The target is a CopZ zinc binding domain-containing protein from Chloroflexota, possibly a single domain of it.

Target sequence: MPKTKTKTELQPAKWQITATTIRCELVDDFVTIMVNKDWSTRCAWYNRYKQKALEDKKQKFDKKISLKMEKCNGPECSYVIGYRDKLIKEESGEK

Starting minibinder sequence: GEEEEEDEDSEYLYRFTDGNAYIEARITADGNLTIRAYPGGFKKDLEEVLDVIREMRFNPETYEDLLDEFLEELEKEAEEEEED

Co-folded model of the target and the binder:
Amino acid sequence: MPKTKTKTELQPAKWQITATTIRCELVDDFVTIMVNKDWSTRCAWYNRYKQKALEDKKQKFDKKISLKMEKCNGPECSYVIGYRDKLIKEESGEK
Amino acid sequence: GEEEEEDEDSEYLYRFTDGNAYIEARITADGNLTIRAYPGGFKKDLEEVLDVIREMRFNPETYEDLLDEFLEELEKEAEEEEED
Repeated sequence: MPKTKTKTELQPAKWQITATTIRCELVDDFVTIMVNKDWSTRCAWYNRYKQKALEDKKQKFDKKISLKMEKCNGPECSYVIGYRDKLIKEESGEK
Repeated sequence: GEEEEEDEDSEYLYRFTDGNAYIEARITADGNLTIRAYPGGFKKDLEEVLDVIREMRFNPETYEDLLDEFLEELEKEAEEEEED
């Protein structure tokens, strides 16, 4: 593991927020990954669908979306964490 | 393979600045859009920047979601900076 204390002892990024769009293979859909300068992360697809479904059990979703949500690995999946780590590496190399 | 460098094929690069802050947008050949906002953001001007990025849409569905979520997060970040 390259750095075990990256969440709390890292310097903030030089930017405020970075967002990127990727094709998530788990949900087979485009997702937006966002990383803030404090290295906190979000996946917009997860927030829009799976998190909303967990927070509002009355919310109904299309059958296709429901099947995709079952495959989503939650808010900090390997794609989200991998992108954040990529950005951390870029920031370290560009100082 | 895994390479140590991130030499991606970017077709467009836009940069909007007022001296201390700017928004940078890149679109790869695969149609992935990456947007980065630097500190001091242009709260008033962000919508104009996003309009330009929207005009560059190669995948409209993907870009609209990204732009909406990006704006939402910038507003949230600005509110947290003004906290007591």

All structures and binding outcomes here are computed predictions, and none has been tested by experiment.

## Trial 1: positions 32 and 62

With binder asparagine 32 mutated to threonine and threonine 62 to arginine, predicted affinity for the target increases. Asn32, on the binder's fourth strand, rests against target Thr21, whereas Thr32 only grazes Thr20 and Thr21. On the binder's second helix, Arg62 gives up threonine's contact with target Thr21 but keeps Phe30. Threonine suits strands and arginine can lie along an aromatic ring, though neither can be credited alone. Both mutations enter the parent sequence.

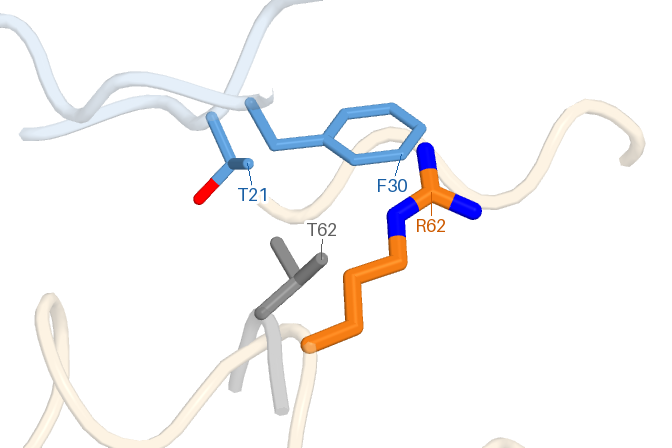
Threonine 62 to arginine near target Thr21 and Phe30, with the old side chain in gray, the new in orange and target residues in blue. These views use one predicted model apiece and draw its polar contacts as dashes; the description keeps to bonds found in a majority of the models.

## Trial 2: positions 33 and 65

Mutating leucine 33 to tyrosine and aspartate 65 to tryptophan looks like a large step backward in predicted binding. In the parent sequence, the backbone of strand residue Leu33 hydrogen-bonds to target Thr20 and Thr21, and helical Asp65 forms a salt bridge with target Arg48. The variant cannot be placed reliably on the target. Lost charge pairing or crowding by either ring could be responsible, and both mutations are discarded.

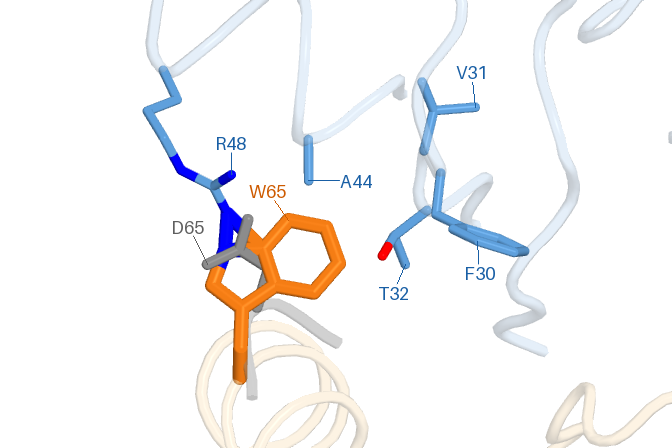
Aspartate 65 to tryptophan, with target Phe30, Thr32, Ala44 and Arg48.

## Trial 3: position 36

Arginine 36 to threonine amounts to a severe downgrade in predicted binding. From the fourth strand, Arg36 lies against target Trp15 and hydrogen-bonds to Thr18. With threonine, no dependable complex emerges. The short side chain probably cannot replace arginine's combination of reach, flat surface and hydrogen-bond donors, so Arg36 stays.

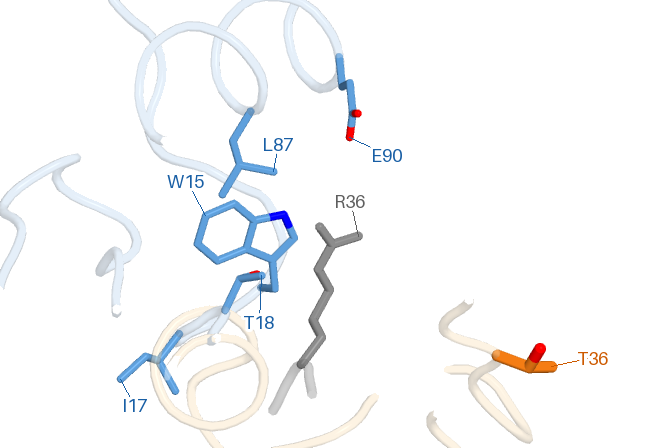
Arginine 36 to threonine, overlaid on the earlier design's pose, with target Trp15, Thr18 and Glu90.

## Trial 4: position 38

Relative to the parent sequence, tyrosine 38 to serine is predicted to favor complex formation. In the loop after the fourth strand, Tyr38 leans on target Lys14 and Trp15, while serine merely brushes Trp15 and Gln16. Binder Glu77 also loses a hydrogen bond to target Gln16. These contacts do not explain the gain, although a smaller residue may let the loop settle more easily. Ser38 is carried forward.

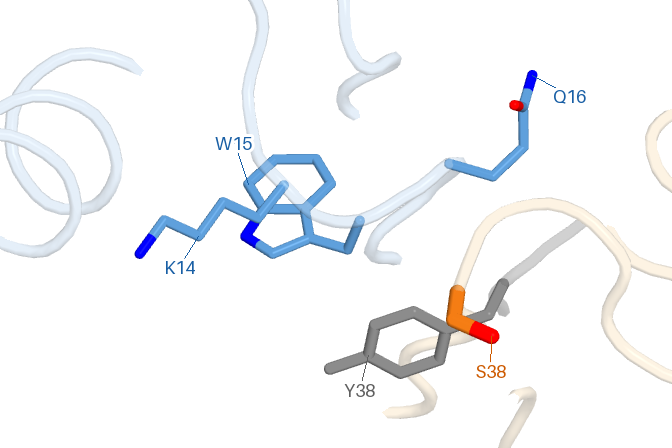
Tyrosine 38 to serine, with target Lys14, Trp15 and Gln16.

## Trial 5: positions 62 and 73

For arginine 62 to isoleucine with glutamate 73 to valine, the predicted verdict is an impaired binder. Ile62 keeps target Phe30 and adds Thr21. Further along the helix, Val73 keeps target Ile17 but loses glutamate's salt bridge to Arg42. That loss may matter, as may placing two β-branched residues in a helix, but the effects cannot be separated. The parent sequence is unchanged.

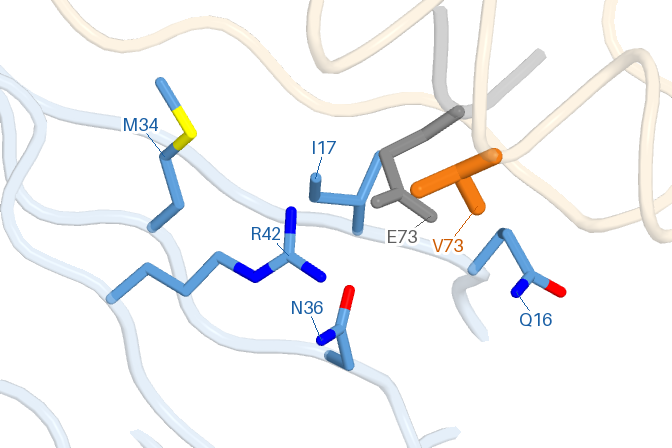
Glutamate 73 to valine, with target Ile17, Met34 and Arg42.

## Trial 6: positions 2 and 77

With glutamate 2 mutated to leucine and glutamate 77 to alanine, predicted affinity is roughly maintained. Position 2, near the binder's amino terminus, has no lasting target contact with either residue. Helical Ala77 touches target Gln16 as glutamate does, suggesting that this contact needs no charge. Neither mutation is adopted.

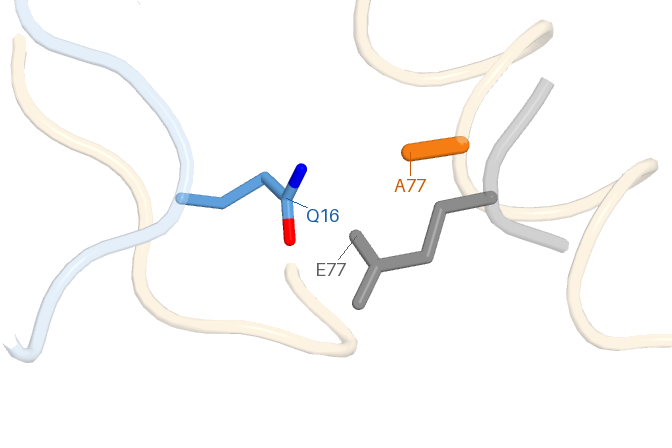
Glutamate 77 to alanine, with target Gln16.

## Trial 7: positions 70 and 82

The mutant combining phenylalanine 70 to methionine and glutamate 82 to alanine looks like an improvement in modelled binding. Met70, on the second helix, covers target Ile17 and Ala19 just as phenylalanine does, while position 82 remains clear of the target. Flexible methionine may fit this nonpolar patch better than a rigid ring, but the unchanged contacts leave the cause open. Both mutations are retained.

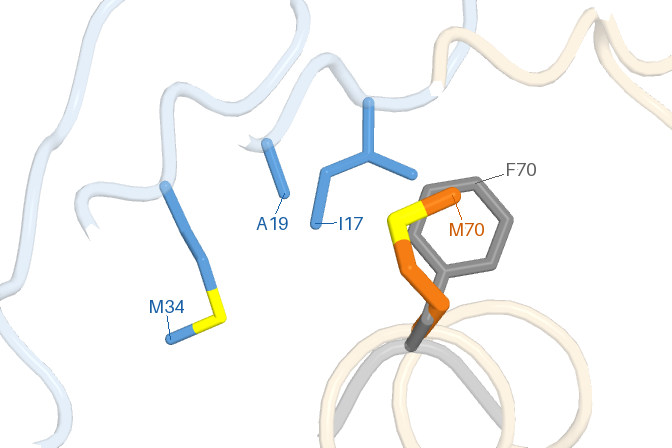
Phenylalanine 70 to methionine, with target Ile17, Ala19 and Met34.

## Trial 8: position 37

Alanine 37 to serine is a major downgrade to predicted binding. Both residues pair their backbone with target Gln16 and Ile17 at the end of the binder's fourth strand, but with serine the binder shifts on the target. The added hydroxyl may be poorly accommodated beside nonpolar Ile17. Ala37 is kept.

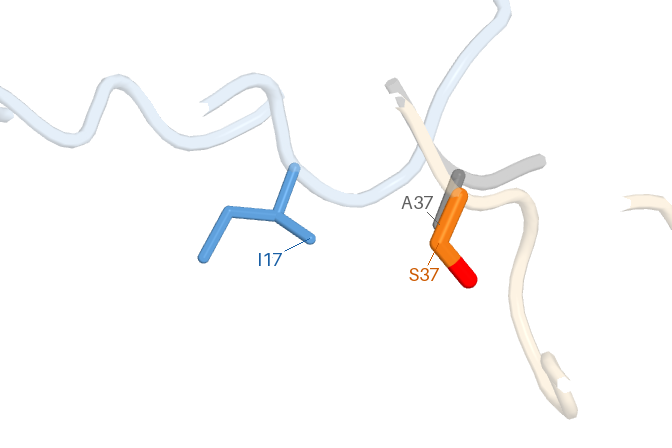
Alanine 37 to serine, with target Ile17.

## Trial 9: positions 33 and 70

Compared with the parent sequence, leucine 33 to proline with methionine 70 to lysine strongly disfavors the modelled complex. Leu33 hydrogen-bonds through its backbone to target Thr20 and Thr21, and Met70 covers Ile17 and Ala19. The variant finds no trustworthy binding position. Proline lacks the amide hydrogen used in strand pairing, and lysine brings charge to a nonpolar patch, so either could suffice. Neither is kept.

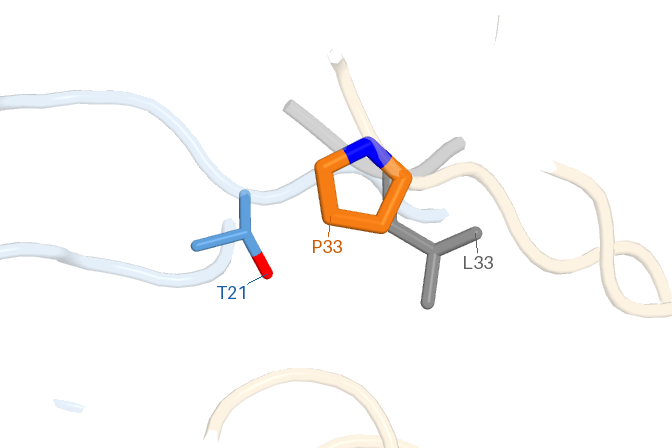
Leucine 33 to proline, with target Thr21.

## Trial 10: positions 39 and 66

For proline 39 to tyrosine with leucine 66 to serine, the prediction is a severely impaired binder. Loop residue Pro39 sits against target Trp15 and Gln16, and helical Leu66 spans target Ala19, Thr20, Thr21 and Thr32. The variant's placement is unresolved. Tyrosine may disturb the loop, and serine may be too short to reach the target's sheet. The parent sequence stands.

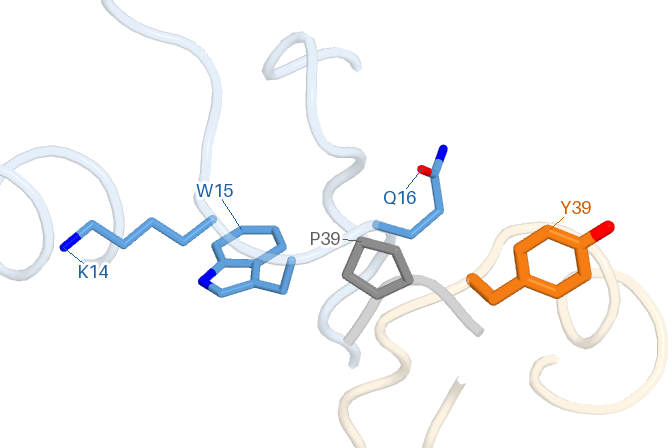
Proline 39 to tyrosine, with target Lys14, Trp15 and Gln16.

## Trial 11: positions 66 and 73

With leucine 66 mutated to glutamine and glutamate 73 to valine, predicted affinity increases. Gln66 preserves leucine's contact with target Ala19 and Thr32 and adds hydrogen bonds to Thr21 and the Ala19 backbone. Val73 retains target Ile17 without the Arg42 salt bridge, and binder Leu33 loses its bond to target Thr20.

Glutamine's amide plausibly suits this threonine-rich surface. Val73 also appears in the setback of trial 5, which points toward Gln66 as the source of the gain without proving it. Both join the parent sequence.

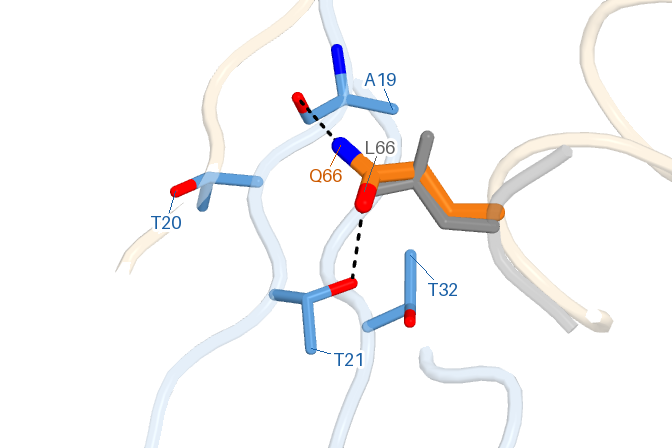
Leucine 66 to glutamine, with target Ala19, Thr20, Thr21 and Thr32.

## Trial 12: positions 39 and 83

Mutating proline 39 to isoleucine and glutamate 83 to alanine looks like a step backward in predicted binding. Ile39 loses proline's contact with target Trp15 and only skims Gln16, while position 83 stays off the interface. Binder Ser38 gains a backbone bond to target Gln16, but Gln66 loses its bond to target Ala19. Removing proline may rearrange the loop at a net cost. Both mutations are dropped.

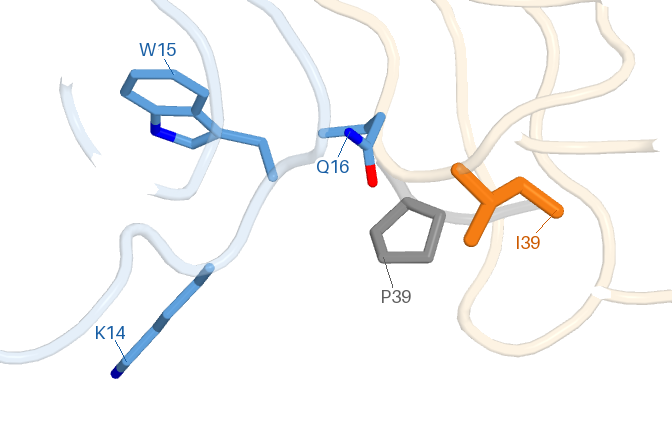
Proline 39 to isoleucine, with target Lys14, Trp15 and Gln16.

## Trial 13: positions 31 and 35

Glycine 31 to aspartate with isoleucine 35 to glutamine is a steep downgrade in computed binding. On the fourth strand, Gly31 lightly touches target Thr21, and Ile35 pairs its backbone with target Ala19. No credible arrangement is found for the variant. Aspartate may not fit where glycine does, and glutamine favors a strand less than isoleucine does. Neither is carried forward.

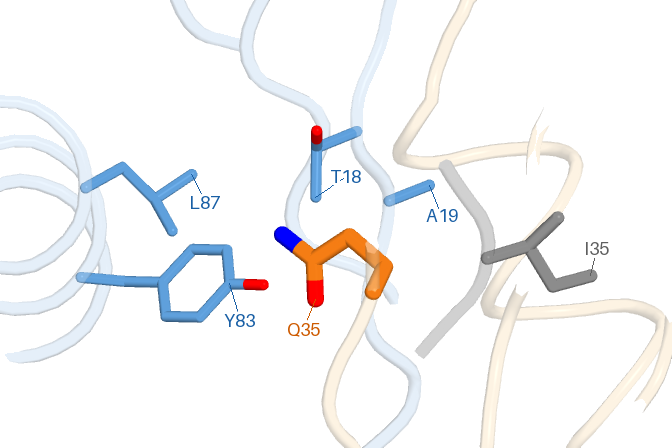
Isoleucine 35 to glutamine, overlaid on the earlier design's pose, with target Thr18, Ala19, Tyr83 and Leu87.

## Trial 14: positions 39 and 80

Relative to the parent sequence, proline 39 to isoleucine with glutamate 80 to alanine is predicted to disfavor complex formation strongly. Ile39 leaves target Trp15 and gains no stable replacement, and helical position 80 engages the target in neither form. Proline's loss is again suspect, though the contacts do not explain why the decline exceeds that of trial 12. The variant is set aside.

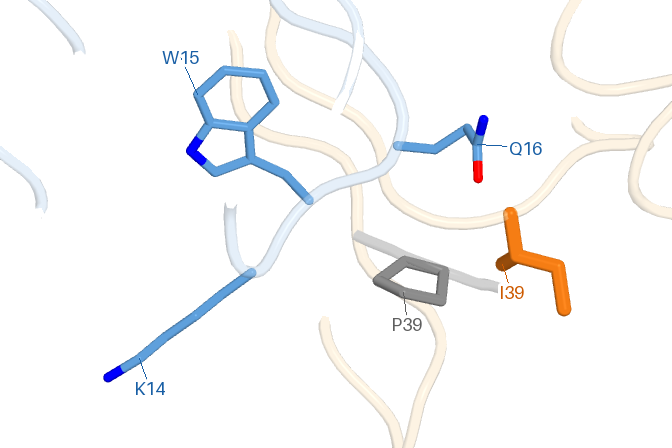
Proline 39 to isoleucine, shown beside target Lys14, Trp15 and Gln16.

## Trial 15: position 73

For valine 73 to alanine, the modelled verdict is a weaker binder. Valine rests on target Ile17, which alanine scarcely reaches. Although alanine generally favors helices, nonpolar coverage of Ile17 appears to matter more here. Val73 remains.

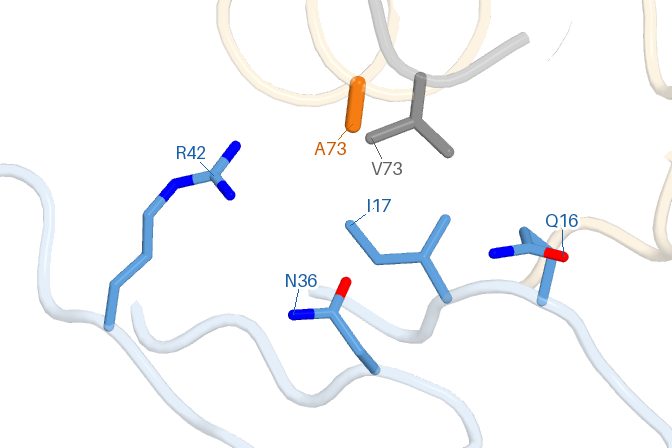
Valine 73 to alanine, with target Gln16, Ile17 and Arg42.

## Trial 16: positions 31 and 44

With glycine 31 mutated to aspartate and lysine 44 to arginine, predicted affinity falls sharply. Gly31 grazes target Thr21, while binder Lys44, on the first helix, makes no persistent target contact. The variant has no reliable binding mode. Because the change at 44 is conservative and trial 13 fails similarly, Asp31 is the likelier cause. Both mutations are rejected.

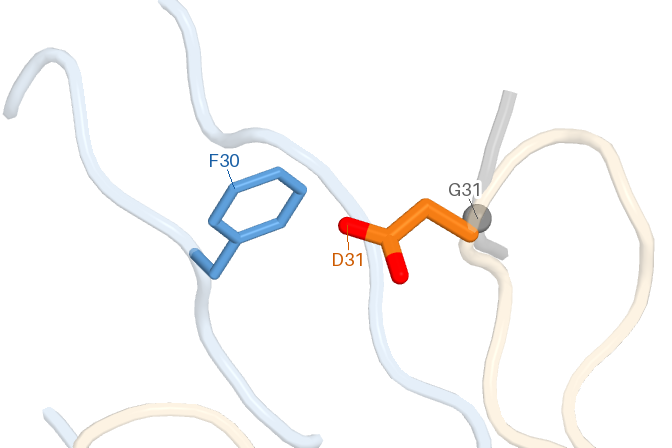
Glycine 31 to aspartate, with target Phe30.

## Trial 17: positions 5 and 39

The mutant with glutamate 5 to proline and proline 39 to isoleucine looks like a setback for predicted binding. Position 5, on the first strand, stays out of the interface. Ile39 again trades target Trp15 for a faint contact with Gln16. Binder Ser38 gains a backbone bond to target Gln16, while Met70 loses target Ala19. Every variant lacking Pro39 fares worse, which implicates its loss, although it is never mutated alone. The parent sequence is retained.

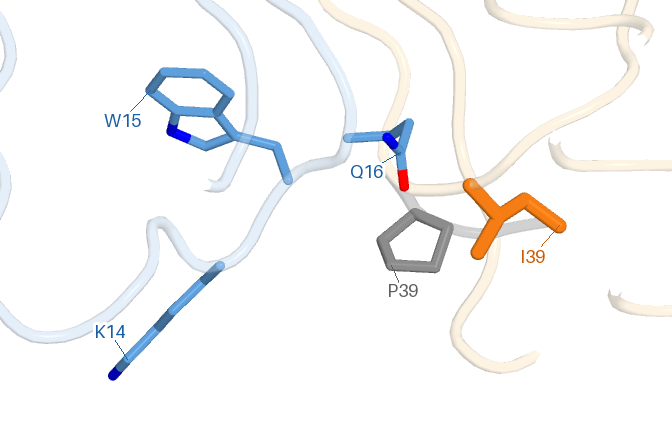
Proline 39 to isoleucine, drawn with target Lys14, Trp15 and Gln16.

## The resulting design

The best design comes from trial 11 and carries Thr32, Ser38, Arg62, Gln66, Met70, Val73 and Ala82. It is predicted to bind far better than the starting design, with a confidently modelled interface.

Final sequence: GEEEEEDEDSEYLYRFTDGNAYIEARITADGTLTIRASPGGFKKDLEEVLDVIREMRFNPERYEDQLDEMLEVLEKEAEEEAED

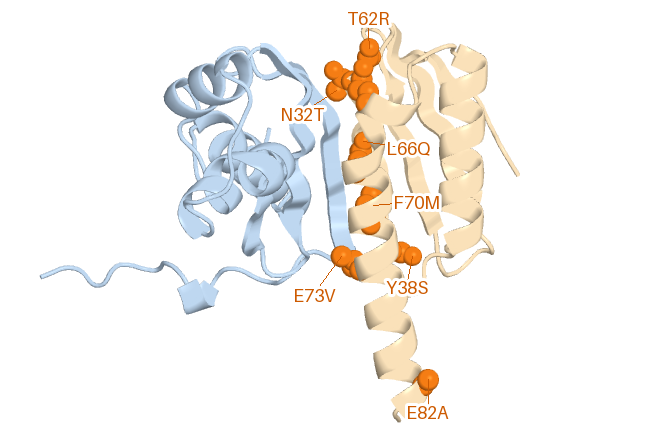
The final complex, with the target in pale blue, the binder in pale orange and side chains that differ from the start as orange spheres.

## What the target favors

The predictions favor a binder strand, residues 33 to 37, paired along target Gln16 to Thr21. Its side chains contribute too: Thr34 hydrogen-bonds to target Thr20, and the long Arg36 engages target Trp15 and Thr18. Position 37 prefers alanine to serine. In the following loop, serine outperforms tyrosine at 38, and proline at 39 supplies contact with target Trp15.

The binder's second helix should match the surface beneath it. The favored design places nonpolar Met70 and Val73 over target Ile17, and Gln66 where it can hydrogen-bond to target Ala19 and Thr21. Arg62 and Tyr63 lie against target Phe30 and Thr21, respectively, while acidic Asp65 and Glu69 pair with target Arg48 and Arg42.

The predictions argue most directly against threonine at binder position 36, serine at 37 and alanine at 73, and repeatedly against aspartate at 31 or replacing Pro39. Tyrosine or proline at 33, glutamine at 35, isoleucine at 62, tryptophan at 65, serine at 66 and lysine at 70 also warrant caution, though each is seen only alongside another mutation.